The starting design was a 91-residue minibinder that lay against its target, a YdaS/YdaT antitoxin from Pseudomonadota, with two helices and the loop between them. All structures and binding outcomes described here were computed, and none was measured.

Target sequence: MNLNQYLNEIENSNRFAKRIGVPLPSVSHWRHNKRQVPLAKALLIESATNGLVTRKELRPDDWQTWWPELAKKEQTDSEKAA

Starting binder sequence: SLAARKAAGKAQAIALLSEWYKLGLSPEDDAESKRLISLFVDTFDKVERAIKKGKVPKPADFKRLAKLLKEMRAARRELDAQRAQSGQQHQ

Structure prediction before any mutation:
């Protein structure tokens, strides 16, 4: 699911921002795609949402260049399922 | 060359990020973990910004990240020891 969905359906943005230790305006900017989520923040969000909002969802255009081992693993897993 | 230093800087950043994530430390574990994670994440943002600007990240920022990782590894070990003690108490 995307971050905006999570914040509408599971946990409000005020509680989420406090829980992970980031400013609420940052969460607002990320959920509305006004700023790119920094790499470390993307991992923090993925961990805090128990994988419901992933680094791939938060950085869809460039996650493969930062986590090439994960992209390689997904290719291997896809080939096995096929 | 400058290109080689940029590539090495990005590779080092990826490795540090991976090492942090593997620890499984959460801001919800305790106040020390929250503090260390906040410092690591903010310092890492500086490294990422340098890479995005086509610059070589400062060695001092990598040194700070490595020091924070060492402290986070110690925090992970302390949490694991506490959980092992709690798991044995019911006897």
């Amino acid at each position: 699911m995307n971050l905006n969905q999570y914040l509408n359906e599971i946990e409000n943005s005020n509680r989420f921002a406090k829980r992970i230790g980031v400013p609420l305006p940052s969460v607002s900017h990320w959920r509305h795609n006004k700023r790119q989520v920094p790499l470390a923040k993307a991992l923090l969000i993925e961990s805090a949402t128990n994988g419901l909002v992933t680094r791939k969802e938060l950085r869809p255009d460039d996650w493969q260049t930062w986590w090439p081992e994960l992209a390689k693993k997904e290719q291997t897993d896809s080939e096995k399922a096929a | 060359s400058l290109a080689a230093r940029k590539a090495a800087g990005k590779a080092q950043a990826i490795a540090l990020l991976s090492e942090w994530y593997k620890l499984g430390l959460s801001p919800e574990d305790d106040a020390e973990s929250k503090r260390l994670i906040s410092l690591f994440v903010d310092t890492f943002d500086k490294v990422e910004r340098a890479i995005k600007k086509g610059k070589v990240p400062k060695p001092a920022d990598f040194k700070r990240l490595a020091k924070l990782l060492k402290e986070m590894r110690a925090a992970r070990r302390e949490l694991d020891a506490q959980r092992a003690q709690s798991g044995q108490q019911h006897q």

On the binder's first helix, K10 and I14 rested against target W66, while L17, W20 and Y21 gathered around target L43. The loop reached target R19, I20 and L44. The second helix covered target P38 to K41 and formed salt bridges to target K41 and R59. Replacements always refer to the binder, and each mutant was compared with the baseline, the best design up to that point.

A mutant combining K10->R, E28->M and F44->L came out behind in the prediction. R10 still met target W66, but M28 in the loop gave up the salt bridge to target R19, and the smaller leucine on the second helix kept target A40 while losing L39. No single replacement could be blamed.

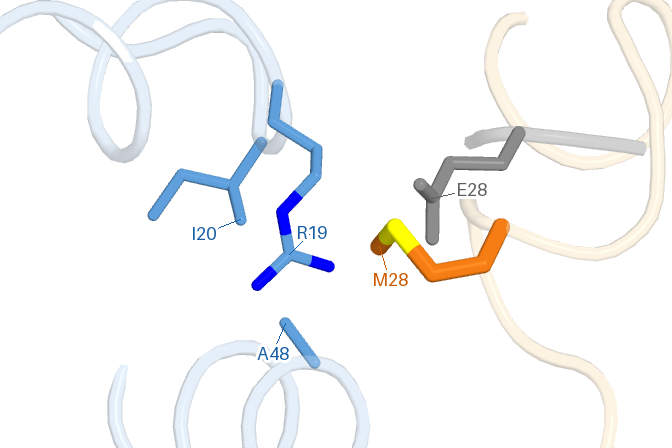
E28->M beside target R19, I20 and A48, with the old side chain gray, the new one orange and target residues blue, as in all close-ups. Here and below, any dashes link polar atoms that lie close in one sampled model; the text follows the consensus of the predictions, so the two can differ.

With E48->A, the modelled interaction got weaker. This second-helix glutamate had lain against target P38 and L39, hydrogen-bonded to the L39 backbone and paired with target R59. Alanine only grazed target L39 and W66, suggesting that the site needed the glutamate's reach, its carboxylate or both.

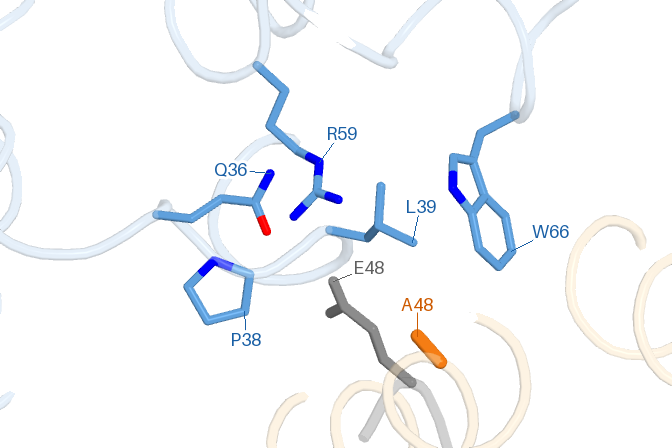
E48->A with target Q36, P38, L39, R59 and W66.

D42->Y left the prediction about level. The second helix lost a salt bridge to target K41, and tyrosine found no lasting partner. That bridge appeared dispensable, perhaps because binder D45 also paired with the same lysine.

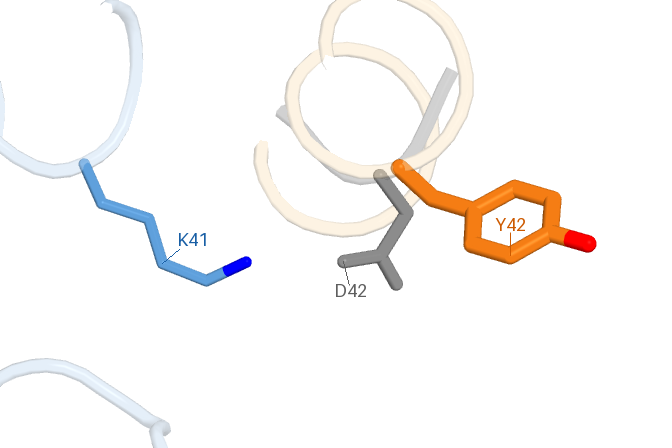
D42->Y near target K41.

E28->Q made little difference to predicted binding. Glutamine stayed against target R19 without the salt bridge, so the charge at this loop position probably contributed little.

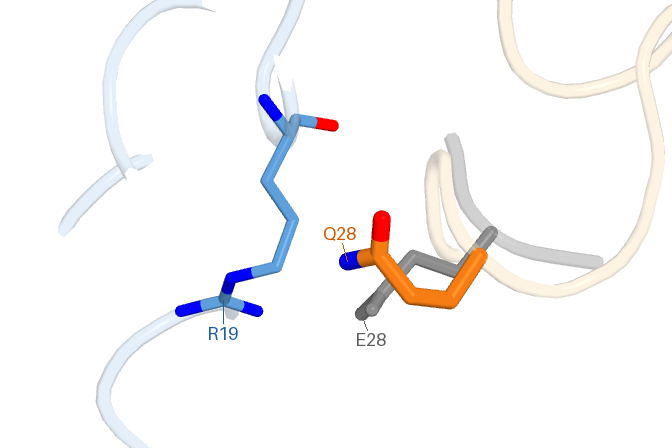
E28->Q next to target R19.

Together, F44->D, E48->S and K52->R made the binder far less likely to bind, by the model. On the second helix, D44 lost target L39 and put a charge against nonpolar A40. S48 retained neither the backbone hydrogen bond nor the bridge to target R59, and R52 lost the hydrogen bond to target Q36. The effect was consistent with a need for E48, although these losses could not be separated.

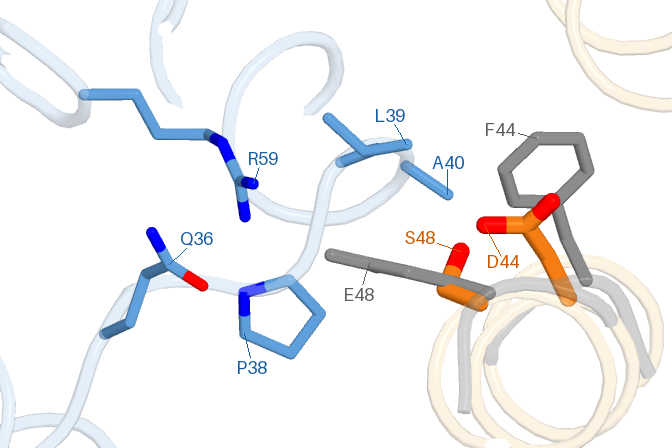
E48->S and F44->D with target Q36, P38, L39, A40 and R59.

The I37->F mutant fell behind in the prediction. From the second helix, phenylalanine pressed against target L44, which isoleucine had only brushed. However, binder W20 lost that same leucine, and binder E28 and K34 lost polar links. The ring may have gained its contact by displacing its neighbours.

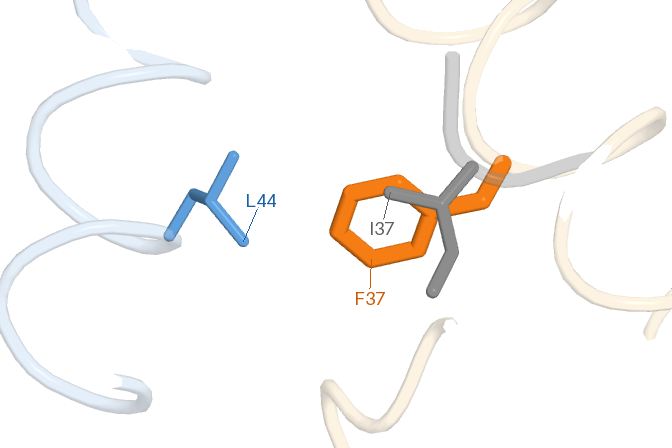
I37->F beside target L44.

Combining Y21->H, E28->A and E48->I put the mutant far behind in the prediction. The model could not place it reliably, so its contacts were unknown. The replacements removed the groups that had bonded to target E46, R19, R59 and the L39 backbone, and the loss of E48 was one plausible contributor.

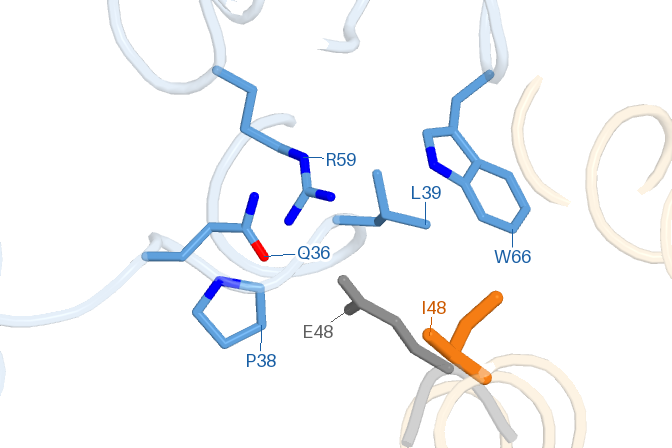
E48->I with target Q36, P38, L39, R59 and W66.

With I14->K, P27->K and V41->I, the modelled interaction got stronger, and this mutant became the baseline. K14 kept the first helix's contact with target W66 and added W67, a hydrogen bond to the W66 backbone and a salt bridge to target E69. In the loop, K27 hydrogen-bonded to the backbone of target I20, which proline had simply leaned against. On the second helix, the larger I41 reached target L44 as well as A40 and K41. Any of the three could have contributed.

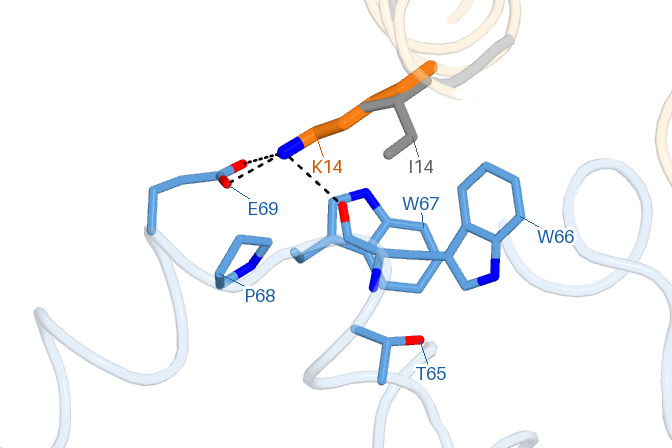
I14->K with target T65, W66, W67, P68 and E69.

I41->R made the modelled interaction much weaker. Arginine hydrogen-bonded to the backbone of target I20 and G21, but it lost target L44 and brought a positive charge close to target K41. Binder W20 also came away from target L43 and L44. Charge repulsion and disturbed hydrophobic packing probably outweighed the new bonds.

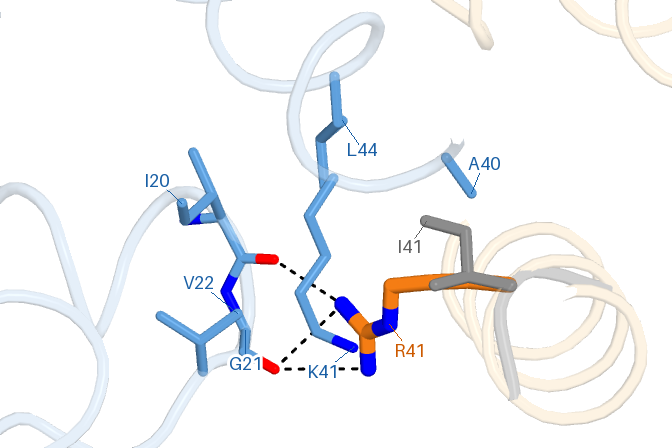
I41->R among target I20, G21, V22, A40, K41 and L44.

After D45->M, the binder was about as likely to bind, by the model. This second-helix position exchanged its salt bridge to target K41 for nonpolar contact with target P38, which may have roughly compensated.

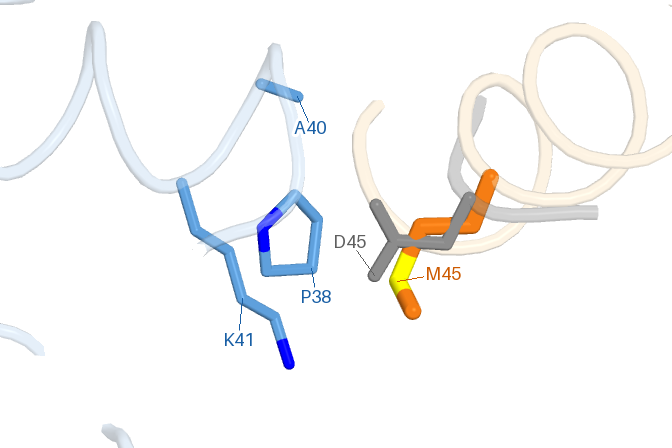
D45->M with target P38, A40 and K41.

Y21->D came out ahead in the prediction and was carried forward. Tyrosine on the first helix had hydrogen-bonded to target E46, whereas aspartate formed a salt bridge to target R55 and still touched L43. Binder L17 gained target W67, and binder K14 moved its hydrogen bond to the target T65 backbone while losing E69. The new charge pair was a likely source of the gain, possibly helped by this resettling of the helix.

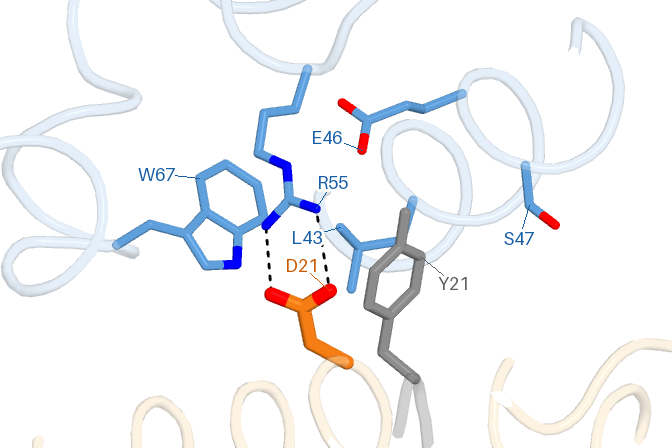
Y21->D with target L43, E46, S47, R55 and W67.

With D45->Q, the binder was less likely to bind, by the model. Like methionine on the previous baseline, glutamine traded the bridge to target K41 for contact with P38. Its polar amide may have compensated less well against the proline ring, but the contacts alone did not explain the difference.

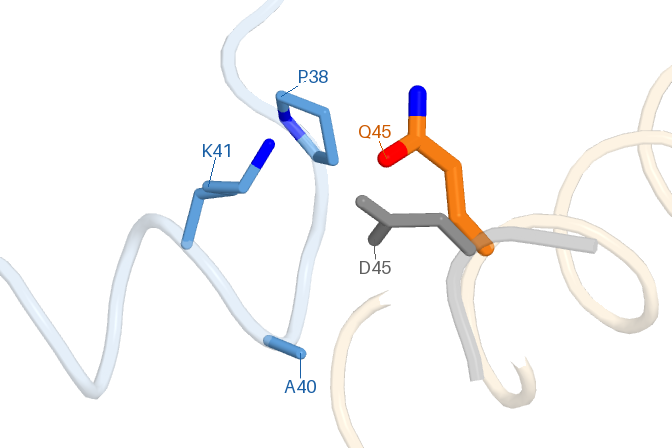
D45->Q with target P38, A40 and K41.

A mutant carrying A13->K, D21->W and E48->S finished far behind in the prediction, with no dependable binding arrangement. It lacked the acids that had paired with target R55 and R59, and it carried a long lysine where alanine had skimmed target W66. Losing both salt bridges was a plausible but unproven cause.

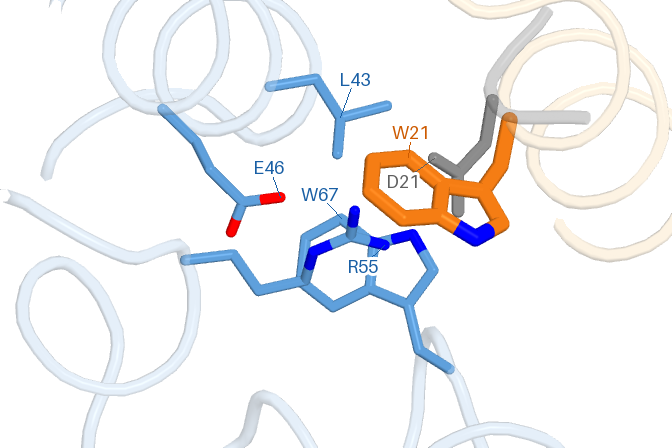
D21->W laid onto the baseline's pose, with target L43, E46, R55 and W67.

S26->L strengthened the modelled interaction and gave the next baseline. The loop serine had made no persistent contact, whereas leucine settled against target L43 and L44, with its backbone hydrogen-bonded to target S47. Covering these nonpolar side chains apparently outweighed the loss of binder K27's hydrogen bond and binder E28's salt bridge.

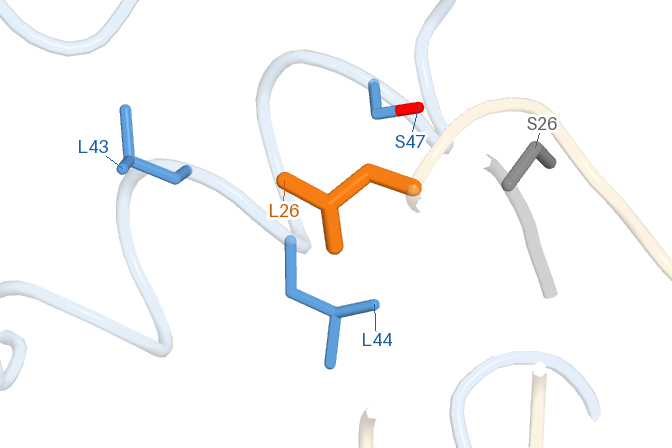
S26->L with target L43, L44 and S47.

For K10->W, the prediction placed the mutant behind the baseline. Tryptophan touched target T65 as well as W66, but binder K14, one helical turn away, lost both its packing and its hydrogen bond with T65. The bulky ring may have crowded out a more useful interaction.

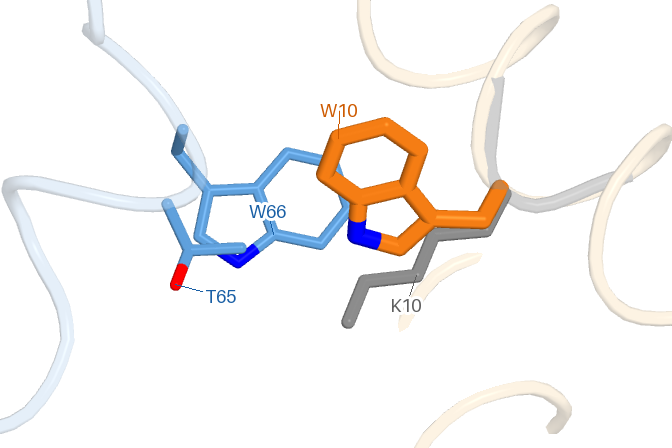
K10->W beside target T65 and W66.

The combination of L17->Y, L26->V and F44->V was much less likely to bind, by the model, and its position on the target was uncertain. The original side chains had between them covered target L39, A40, L43, L44 and W67. Enlarging one and shrinking the other two probably spoiled the fit to this hydrophobic surface.

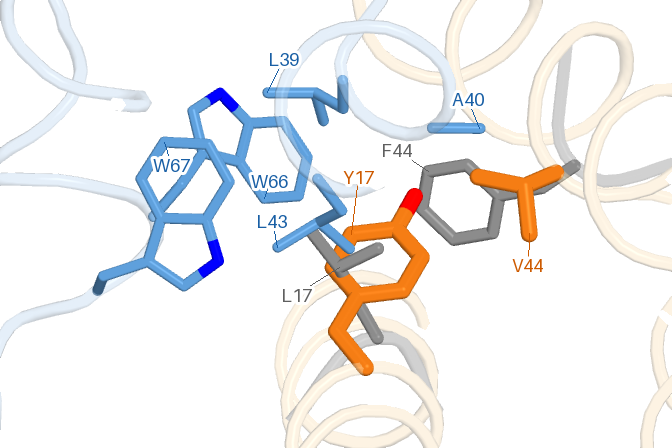
L17->Y and F44->V with target L39, A40, L43, W66 and W67.

When K10->A, G24->E and L26->K were combined, the modelled interaction weakened. A10 made only faint contact with target W66, and loop position 24 stayed clear of the target. K26 lost target L43 and L44 and merely grazed S47. Uncovering those leucines was a likely cause, although it was not isolated here.

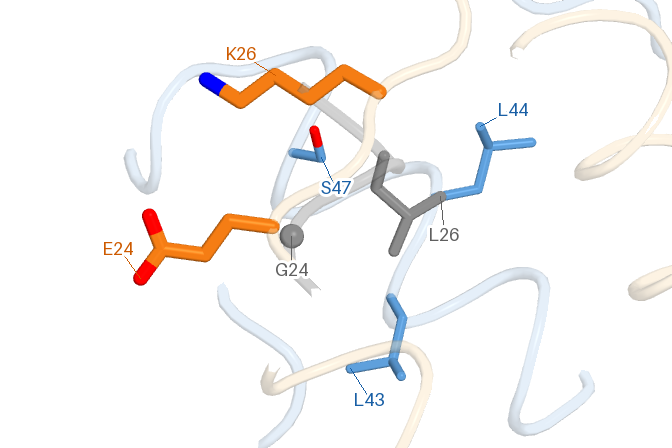
L26->K and G24->E with target L43, L44 and S47.

K10->T left the modelled interaction essentially unchanged. Threonine scarcely reached target W66, suggesting that the lysine's contact with that ring added little.

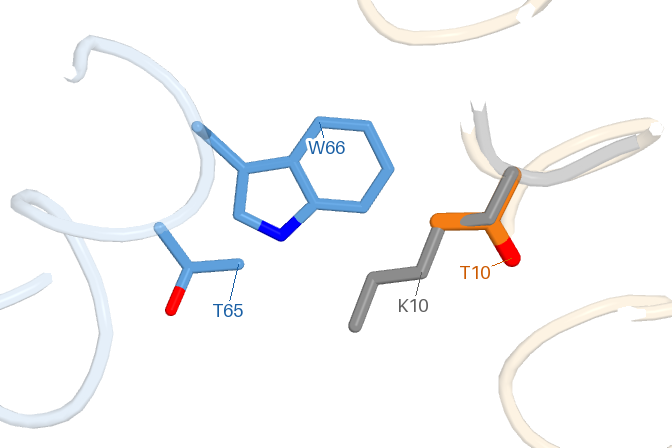
K10->T near target T65 and W66.

The L26->F mutant came out behind in the prediction. Phenylalanine still covered target L43 and L44, and binder K27 gained a hydrogen bond to target N50, but the backbone bond from position 26 to target S47 was lost. The larger ring may have shifted the loop out of its preferred position.

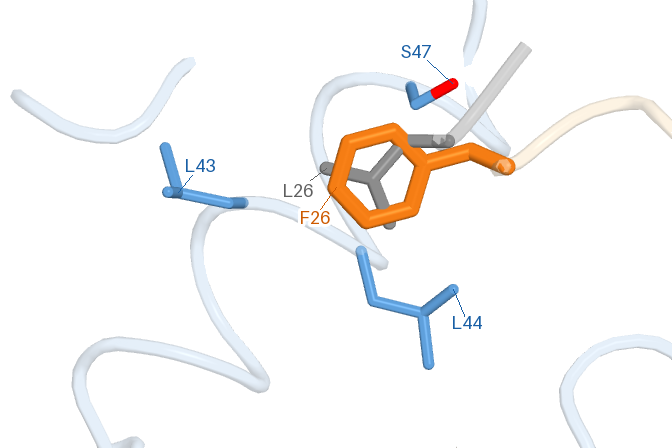
L26->F with target L43, L44 and S47.

The best design overall carried I14->K, Y21->D, S26->L, P27->K and V41->I. It came out far ahead of the starting design in the prediction, and its interface was modelled with confidence.

Final binder sequence: SLAARKAAGKAQAKALLSEWDKLGLLKEDDAESKRLISLFIDTFDKVERAIKKGKVPKPADFKRLAKLLKEMRAARRELDAQRAQSGQQHQ

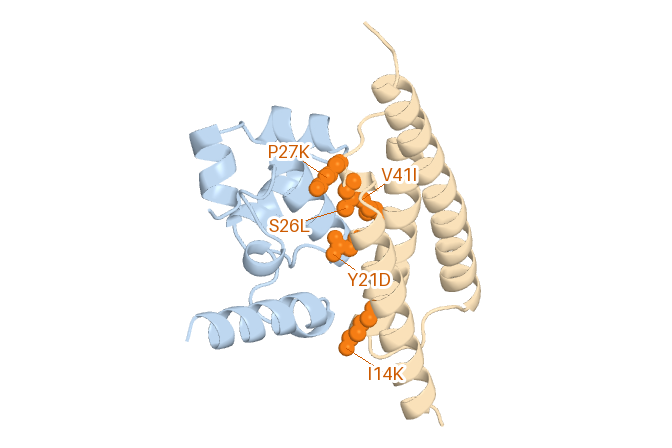
The final complex, with the target pale blue, the binder pale orange and side chains that differ from the start as orange spheres.

Against this target, the predictions favored a fitted hydrophobic core with acids at its edges. Binder L17, W20, L26, I41 and F44 covered target L39, A40, L43, L44 and W67. Leucine was preferred to serine or phenylalanine at position 26, and isoleucine to arginine at 41, while support for the other core residues came only from contacts or combined replacements. The favored acids were E48, which engaged target R59 and the L39 backbone, and D21, which paired with target R55. Binder K14 held target T65 and W66, although its contribution was never isolated.

The model tolerated threonine at binder position 10, glutamine at 28, tyrosine at 42 and methionine at 45. It disfavored removing E48, placing glutamine at 45, pointing a positive charge from position 41 toward target K41, and introducing aromatic rings at 10, 26 or 37, where added contact came at the expense of existing interactions.